The target was a bacterial helix-turn-helix transcriptional regulator.

Target sequence: MLTPSYFAALADPTRFQIVTMLARRGRLAVAEIGREFSISAPAISQHLKVLKEAQVVLVEVQAQQRIYTINPEGIRDVEQWVNEVKQFWEQRLDALDLLLQEEVTQSNTNSSNNSTSIPRKRGKNHVK

Starting binder sequence: SREEVRRFVYELGREEGLSPEDIREVADEALERYDAMPDDSPIDPALFAAFNLVMDLADRRQSR

Predicted starting complex, target first:
Amino acid sequence: MLTPSYFAALADPTRFQIVTMLARRGRLAVAEIGREFSISAPAISQHLKVLKEAQVVLVEVQAQQRIYTINPEGIRDVEQWVNEVKQFWEQRLDALDLLLQEEVTQSNTNSSNNSTSIPRKRGKNHVK
Amino acid sequence: SREEVRRFVYELGREEGLSPEDIREVADEALERYDAMPDDSPIDPALFAAFNLVMDLADRRQSR
């Protein structure tokens, strides 16, 4: 389930890079992640706890090591949320277009109705 | 240093809600592993091993 804490966990540059590295490489142990960053082992460990608690990553114990992977459910939830936001945005732009078309039509009618054109049904009054 | 490993285990164990007895046992194991390392070894492998030990125990304590 997507929550704001999911995004808060990704807002840190180091945690963002850890997740990106997991996306490219798949499965990594704590030590492998630690070798890629020039920060202390406690700091890396704390970042991984934050990512796990926010359900950004999954942890599996294998051969007495903790192996980290991206949580595919979290990625799916982000994709869905982005698509919902895009749909709402598109619906608002469509509504604005209708309002602007009504203003243009009304303005054109006021400008031209006095003498030169007869209002007629152009195919755009109720298009799509 | 040994104290750095021990402090890490205690702080992490407390954050995870482990009992004082569990923290002491994990710290002893982590320090045993640290003591077995060559004298010039960097501390990071010992801290990662300690992290794994604490988190594995914490997961077992949450599993019922």

All structures and outcomes described here are computed predictions, and none was tested by experiment.

Round 1 applied D44F/L47I to the binder's third helix, and the variant ranked lower than the starting design. The edits replaced an acid with an aromatic ring and a leucine with its beta-branched isomer. Neither design was placed reliably on the target, so there were no dependable contacts to explain the drop. The starting design remained the parent sequence, the best so far and the basis for the next edit.

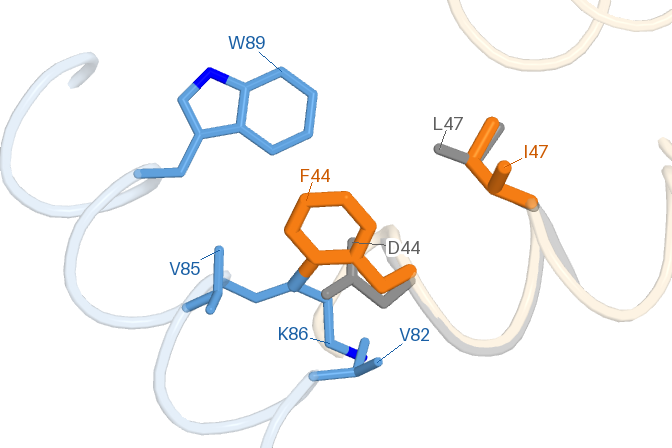
D44F/L47I with target V82, V85, K86 and W89, the old binder overlaid on the new pose; old side chains are gray, new ones orange and target residues blue. Only one of the repeated predictions is pictured each time, with dashes for its possible hydrogen bonds; the text goes by what most predictions agree on, which may be fewer bonds.

In round 2, F48L ranked lower. It reduced an aromatic side chain on helix 3 to a smaller aliphatic one. The binder's position was uncertain before and after, so the loss could not be tied to any contact, and F48 was kept.

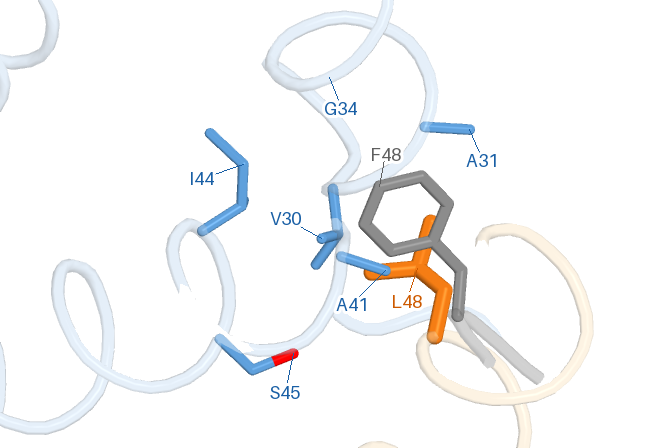
F48L with target V30, A31, G34, A41, I44 and S45.

Round 3 tried E15L/M55L, which ranked below the parent sequence and was dropped. Helix 1 lost a negative charge, and helix 3 exchanged a flexible methionine for a branched leucine. With no settled pose, neither edit could be singled out as the cause.

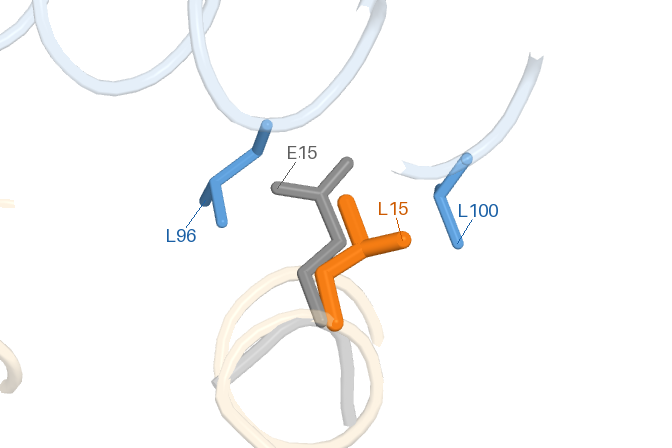
E15L with target L96 and L100, the old binder overlaid on the new pose.

E32R, in round 4, ranked about level with the parent sequence. Reversing this charge on helix 2 left the binder's placement unresolved, and the edit was not adopted.

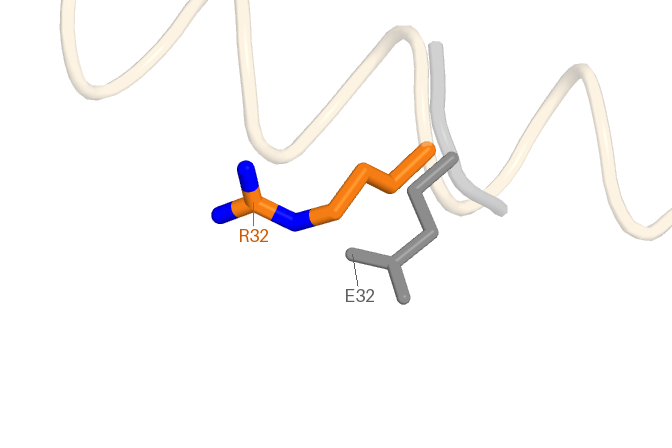
E32R, with no target residue near enough to be drawn.

Round 5 tested F51L, and it ranked lower. Another ring on helix 3 gave way to leucine, preserving hydrophobic character but reducing surface area. Neither model offered trustworthy contacts, and F51 stayed.

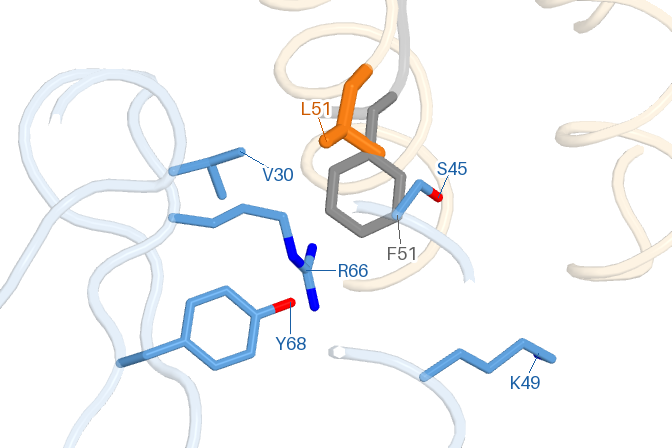
F51L with target V30, S45, K49, R66 and Y68.

The round 6 edit, D44N, also ranked lower. It removed a charge near the start of helix 3 while keeping nearly the same shape. Aspartate often stabilizes the beginning of a helix, which may have mattered, but the poses were too uncertain to give an explanation. The parent sequence was unchanged.

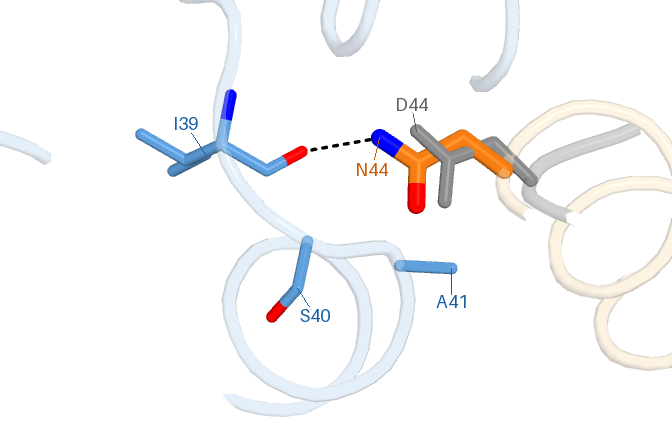
D44N with target I39, S40 and A41.

Round 7 combined D56N/R64Q and ranked far higher, becoming the new parent sequence. For the first time, the binder had a well-defined position. Its N56, on helix 3, lay against target V61 and R66 and hydrogen-bonded to both R66 and the backbone of target Q64. The binder's own Q64, in the terminal loop, made no consistent contact with the target.

An asparagine amide can donate as well as accept hydrogen bonds, whereas aspartate normally only accepts them. That may have suited a site offering both an arginine and exposed backbone. The contacts pointed toward N56, but the edits were never separated, and removing the positive charge at binder position 64 could also have helped.

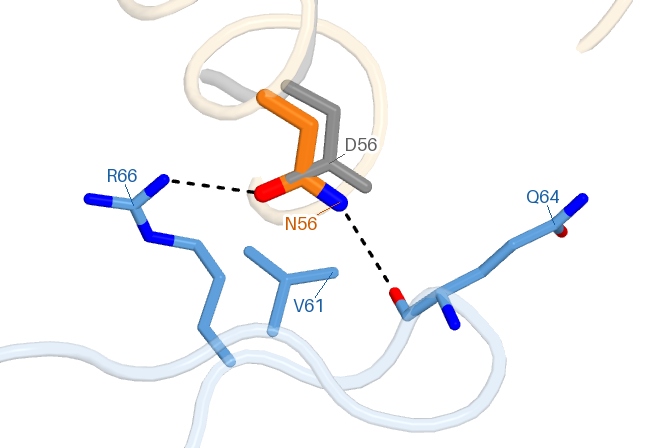
D56N with target V61, Q64 and R66.

In round 8, E16Q ranked far lower. In the parent sequence, E16 on helix 1 formed a salt bridge with target K49, and with glutamine there the binder no longer had a reliable pose. Since the two side chains are nearly the same size, the negative charge was probably what counted. E16 was retained.

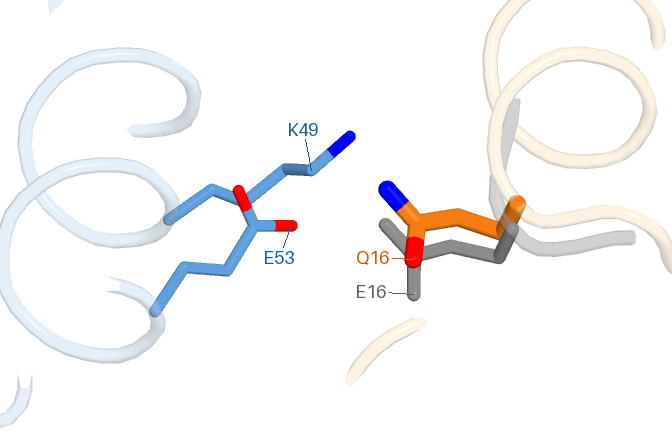
E16Q overlaid on the earlier pose, with target K49 and E53.

Round 9 paired L12V/E15L on helix 1, and the result ranked far below the parent sequence. Both original residues had engaged target K49, L12 by nonpolar contact and E15 by a salt bridge. Valine has a shorter reach and leucine has no charge, so either could have weakened the predicted hold on that lysine. The pose became uncertain and the pair was discarded.

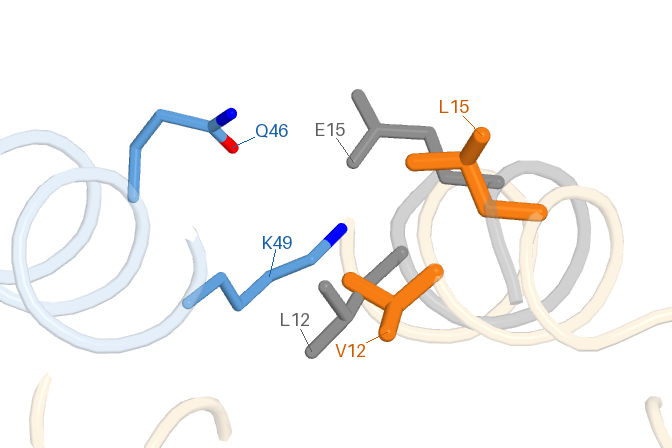
L12V/E15L overlaid on the earlier pose, with target Q46 and K49.

L47Y/F51L, in round 10, ranked far lower and was set aside. On helix 3, L47 had rested against target A41 and P42, while F51 had spanned target V30, S45, K49 and R66. The variant could not be placed with confidence. Tyrosine may have crowded the first site, or leucine may have underfilled the second. The latter fitted the earlier drop with F51L alone, though it did not clear L47Y.

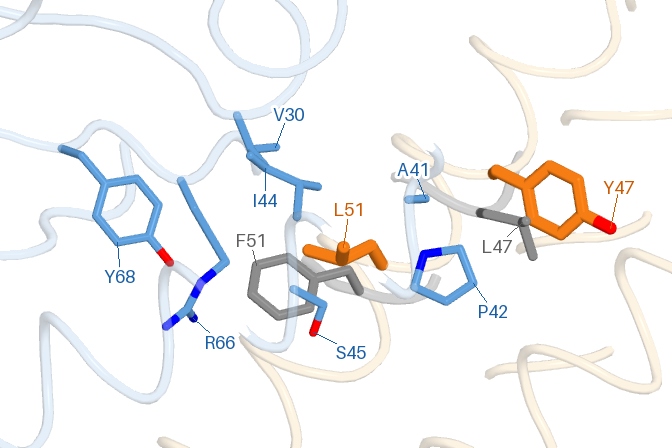
L47Y/F51L with target V30, A41, P42, I44, S45, R66 and Y68.

Round 11 introduced E16I, which ranked far lower and was not kept. Isoleucine could not replace the salt bridge to target K49, and the defined pose disappeared. A polar and a hydrophobic replacement had now fared similarly, supporting the inference that this position needed its charge.

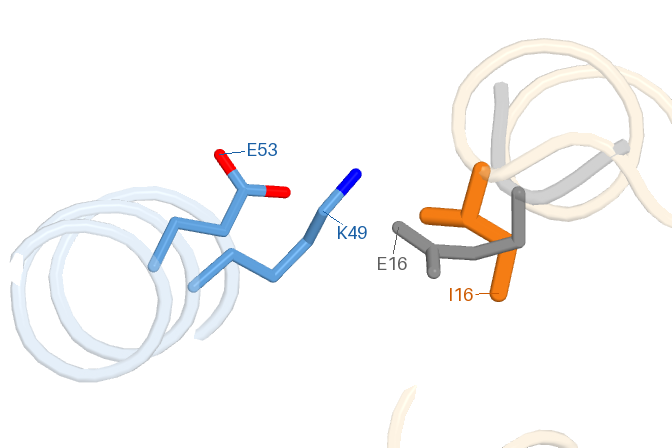
E16I overlaid on the earlier pose, with target K49 and E53.

With F51D in round 12, the design ranked far lower and lost its clear placement. An acid might seem a good partner for target K49 and R66, but the phenylalanine had also covered target V30 and S45. Lysine and arginine have long hydrocarbon stems that can lie against a ring, and a short, charged aspartate probably could not supply that packing. The edit was rejected.

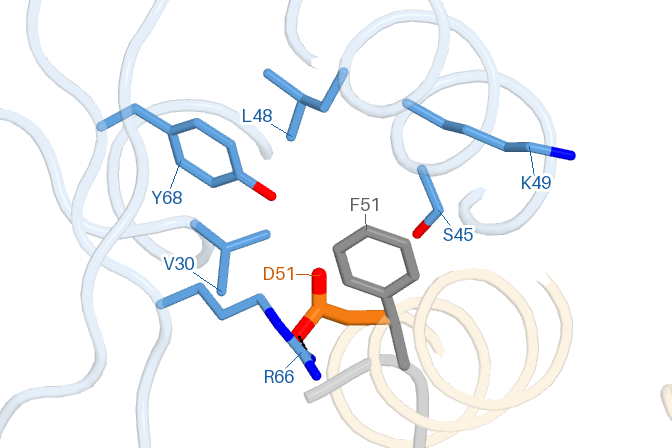
F51D with target V30, S45, L48, K49, R66 and Y68.

Round 13 tried F51M, and it ranked far lower too. Methionine still touched target V30 and S45 but no longer met K49 or R66. Other contacts went with them: binder L12 with target K49, binder D44 with target A41, and binder L47 with target P42. Hydrophobicity alone was apparently insufficient, and the broad, rigid ring may have helped seat the surrounding interface. The parent sequence kept F51.

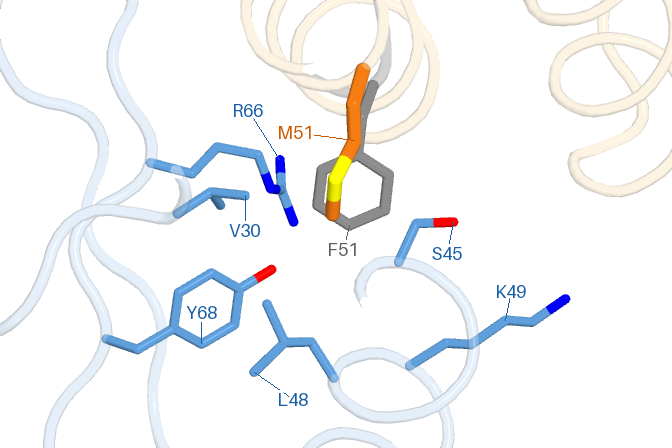
F51M with target V30, S45, L48, K49, R66 and Y68.

In round 14, F48Y ranked higher and was carried into the parent sequence. The tyrosine on helix 3 contacted the same target residues as the phenylalanine had: V30, A31, G34, A41 and I44. The small alanine and glycine residues plausibly left room for a flat ring to lie close to the target's helices. No hydrogen bond to the target appeared for the added hydroxyl, so the contacts did not account for the gain.

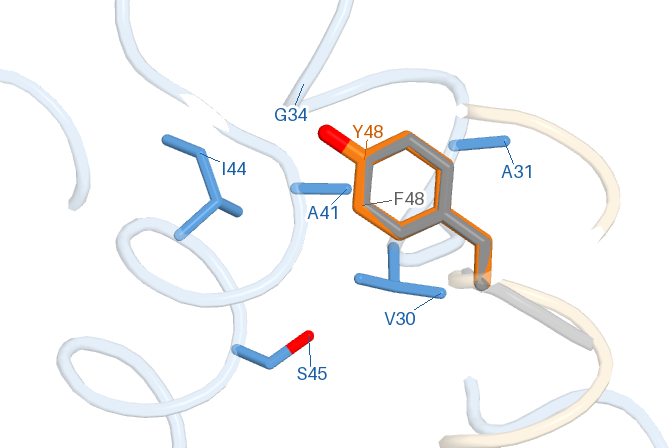
F48Y with target V30, A31, G34, A41, I44 and S45.

Round 15 brought E16Y/F51D, which ranked far lower and was abandoned. Binder E16 had been bridging to target K49, though it also sat near the like charge of target E53. F51 had been covering target V30, S45, K49 and R66. The variant had no dependable pose, so any relief of repulsion from E53 did not compensate. F51D had already caused a large drop alone, leaving the effect of E16Y unknown.

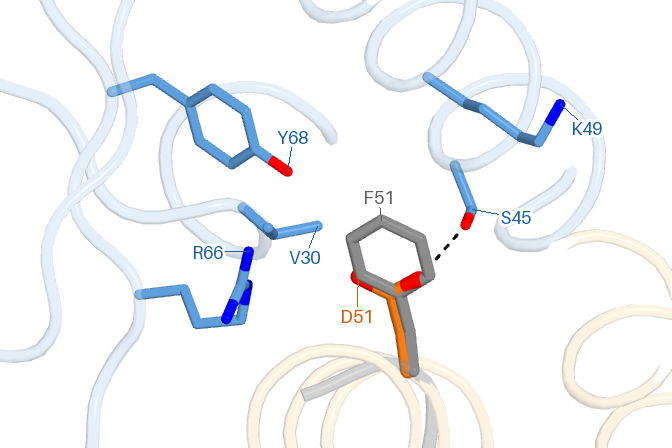
F51D with target V30, S45, K49, R66 and Y68.

F8Y ranked higher in round 16 and joined the parent sequence. This helix 1 residue lay against target P42 both before and after, a pairing that suits aromatic rings because they stack well on proline. Elsewhere, binder N52 lost a hydrogen bond to the backbone of target R66. That bond was evidently dispensable here, but the contacts did not reveal why tyrosine was preferred.

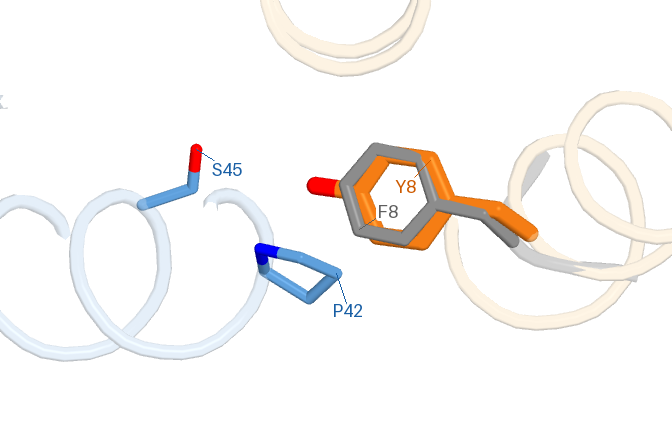
F8Y with target P42 and S45.

Round 17 tested Y48M, which ranked far below the parent sequence. Methionine kept the contacts with target V30, A31, G34 and A41 but lost the one with I44. Together with the earlier F48L result, this suggested that the patch was better covered by an aromatic ring than by an aliphatic chain. Y48 stayed.

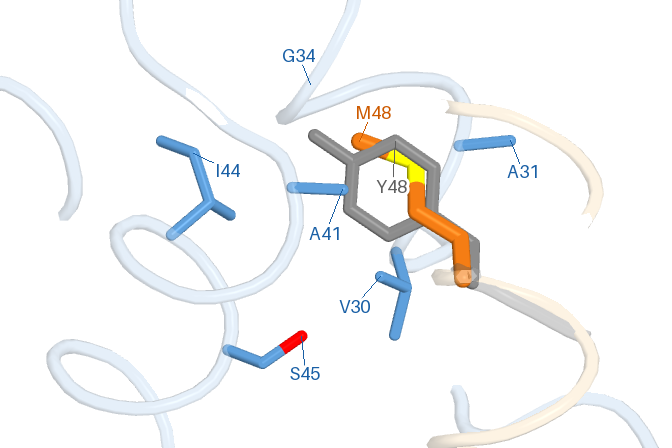
Y48M with target V30, A31, G34, A41, I44 and S45.

In round 18, M55E ranked lower and was not adopted. Like methionine, the glutamate on helix 3 lay against target K49 and R66, and it added a hydrogen bond from its backbone to R66. It formed no salt bridge with either residue, however. The cost of partly burying an unpaired charge may have outweighed the extra bond.

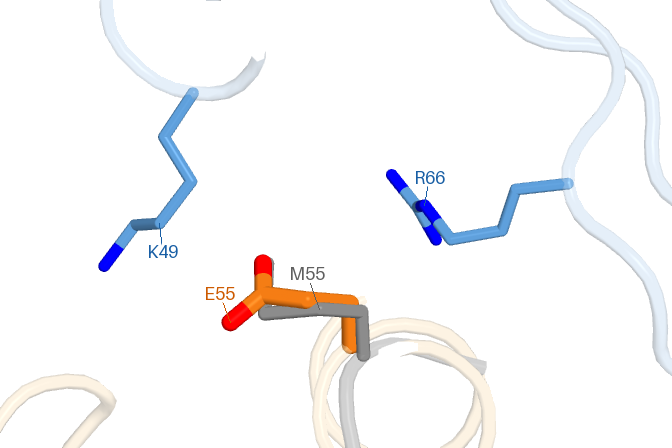
M55E with target K49 and R66.

The best design overall came from round 16 and carried F8Y/F48Y/D56N/R64Q. It ranked far higher than the starting design and had a confidently predicted interface.

Final binder sequence: SREEVRRYVYELGREEGLSPEDIREVADEALERYDAMPDDSPIDPALYAAFNLVMNLADRRQSQ

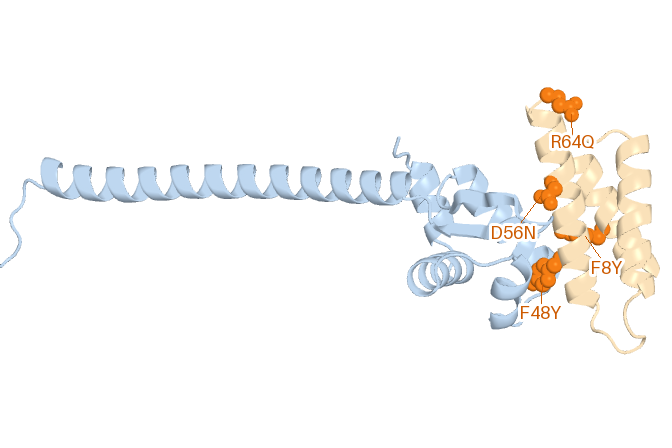
The final complex, with the target in pale blue, the binder in pale orange and side chains that differ from the start as orange spheres.

For this target, the predictions favored a nonpolar face on binder helix 3 built around aromatic rings. Position 48 did best as tyrosine, over target V30, A31, G34, A41 and I44. Position 51 did best as phenylalanine, reaching from target V30 and S45 to K49 and R66. Binder D44 and L47 flanked these at target A41 and P42, and helix 1 preferred tyrosine at position 8 against P42.

Around target K49, the favored arrangement combined packing from binder L12 and M55 with salt bridges from E15 and E16, the evidence being clearest for E16. Around target R66, it placed the binder's N56 amide, introduced together with R64Q, where it could hydrogen-bond to that arginine and the neighboring loop backbone. Binder N52 packing and a D59 salt bridge to target R66, plus a hydrogen bond from binder R33 to target Q64, completed the modelled interface, though these were never varied.

The predictions argued against removing the charge at binder position 16, replacing the rings at 48 or 51 with aliphatic side chains, and putting acids at 51 or 55, where the target's basic residues appeared to be better served by nonpolar packing.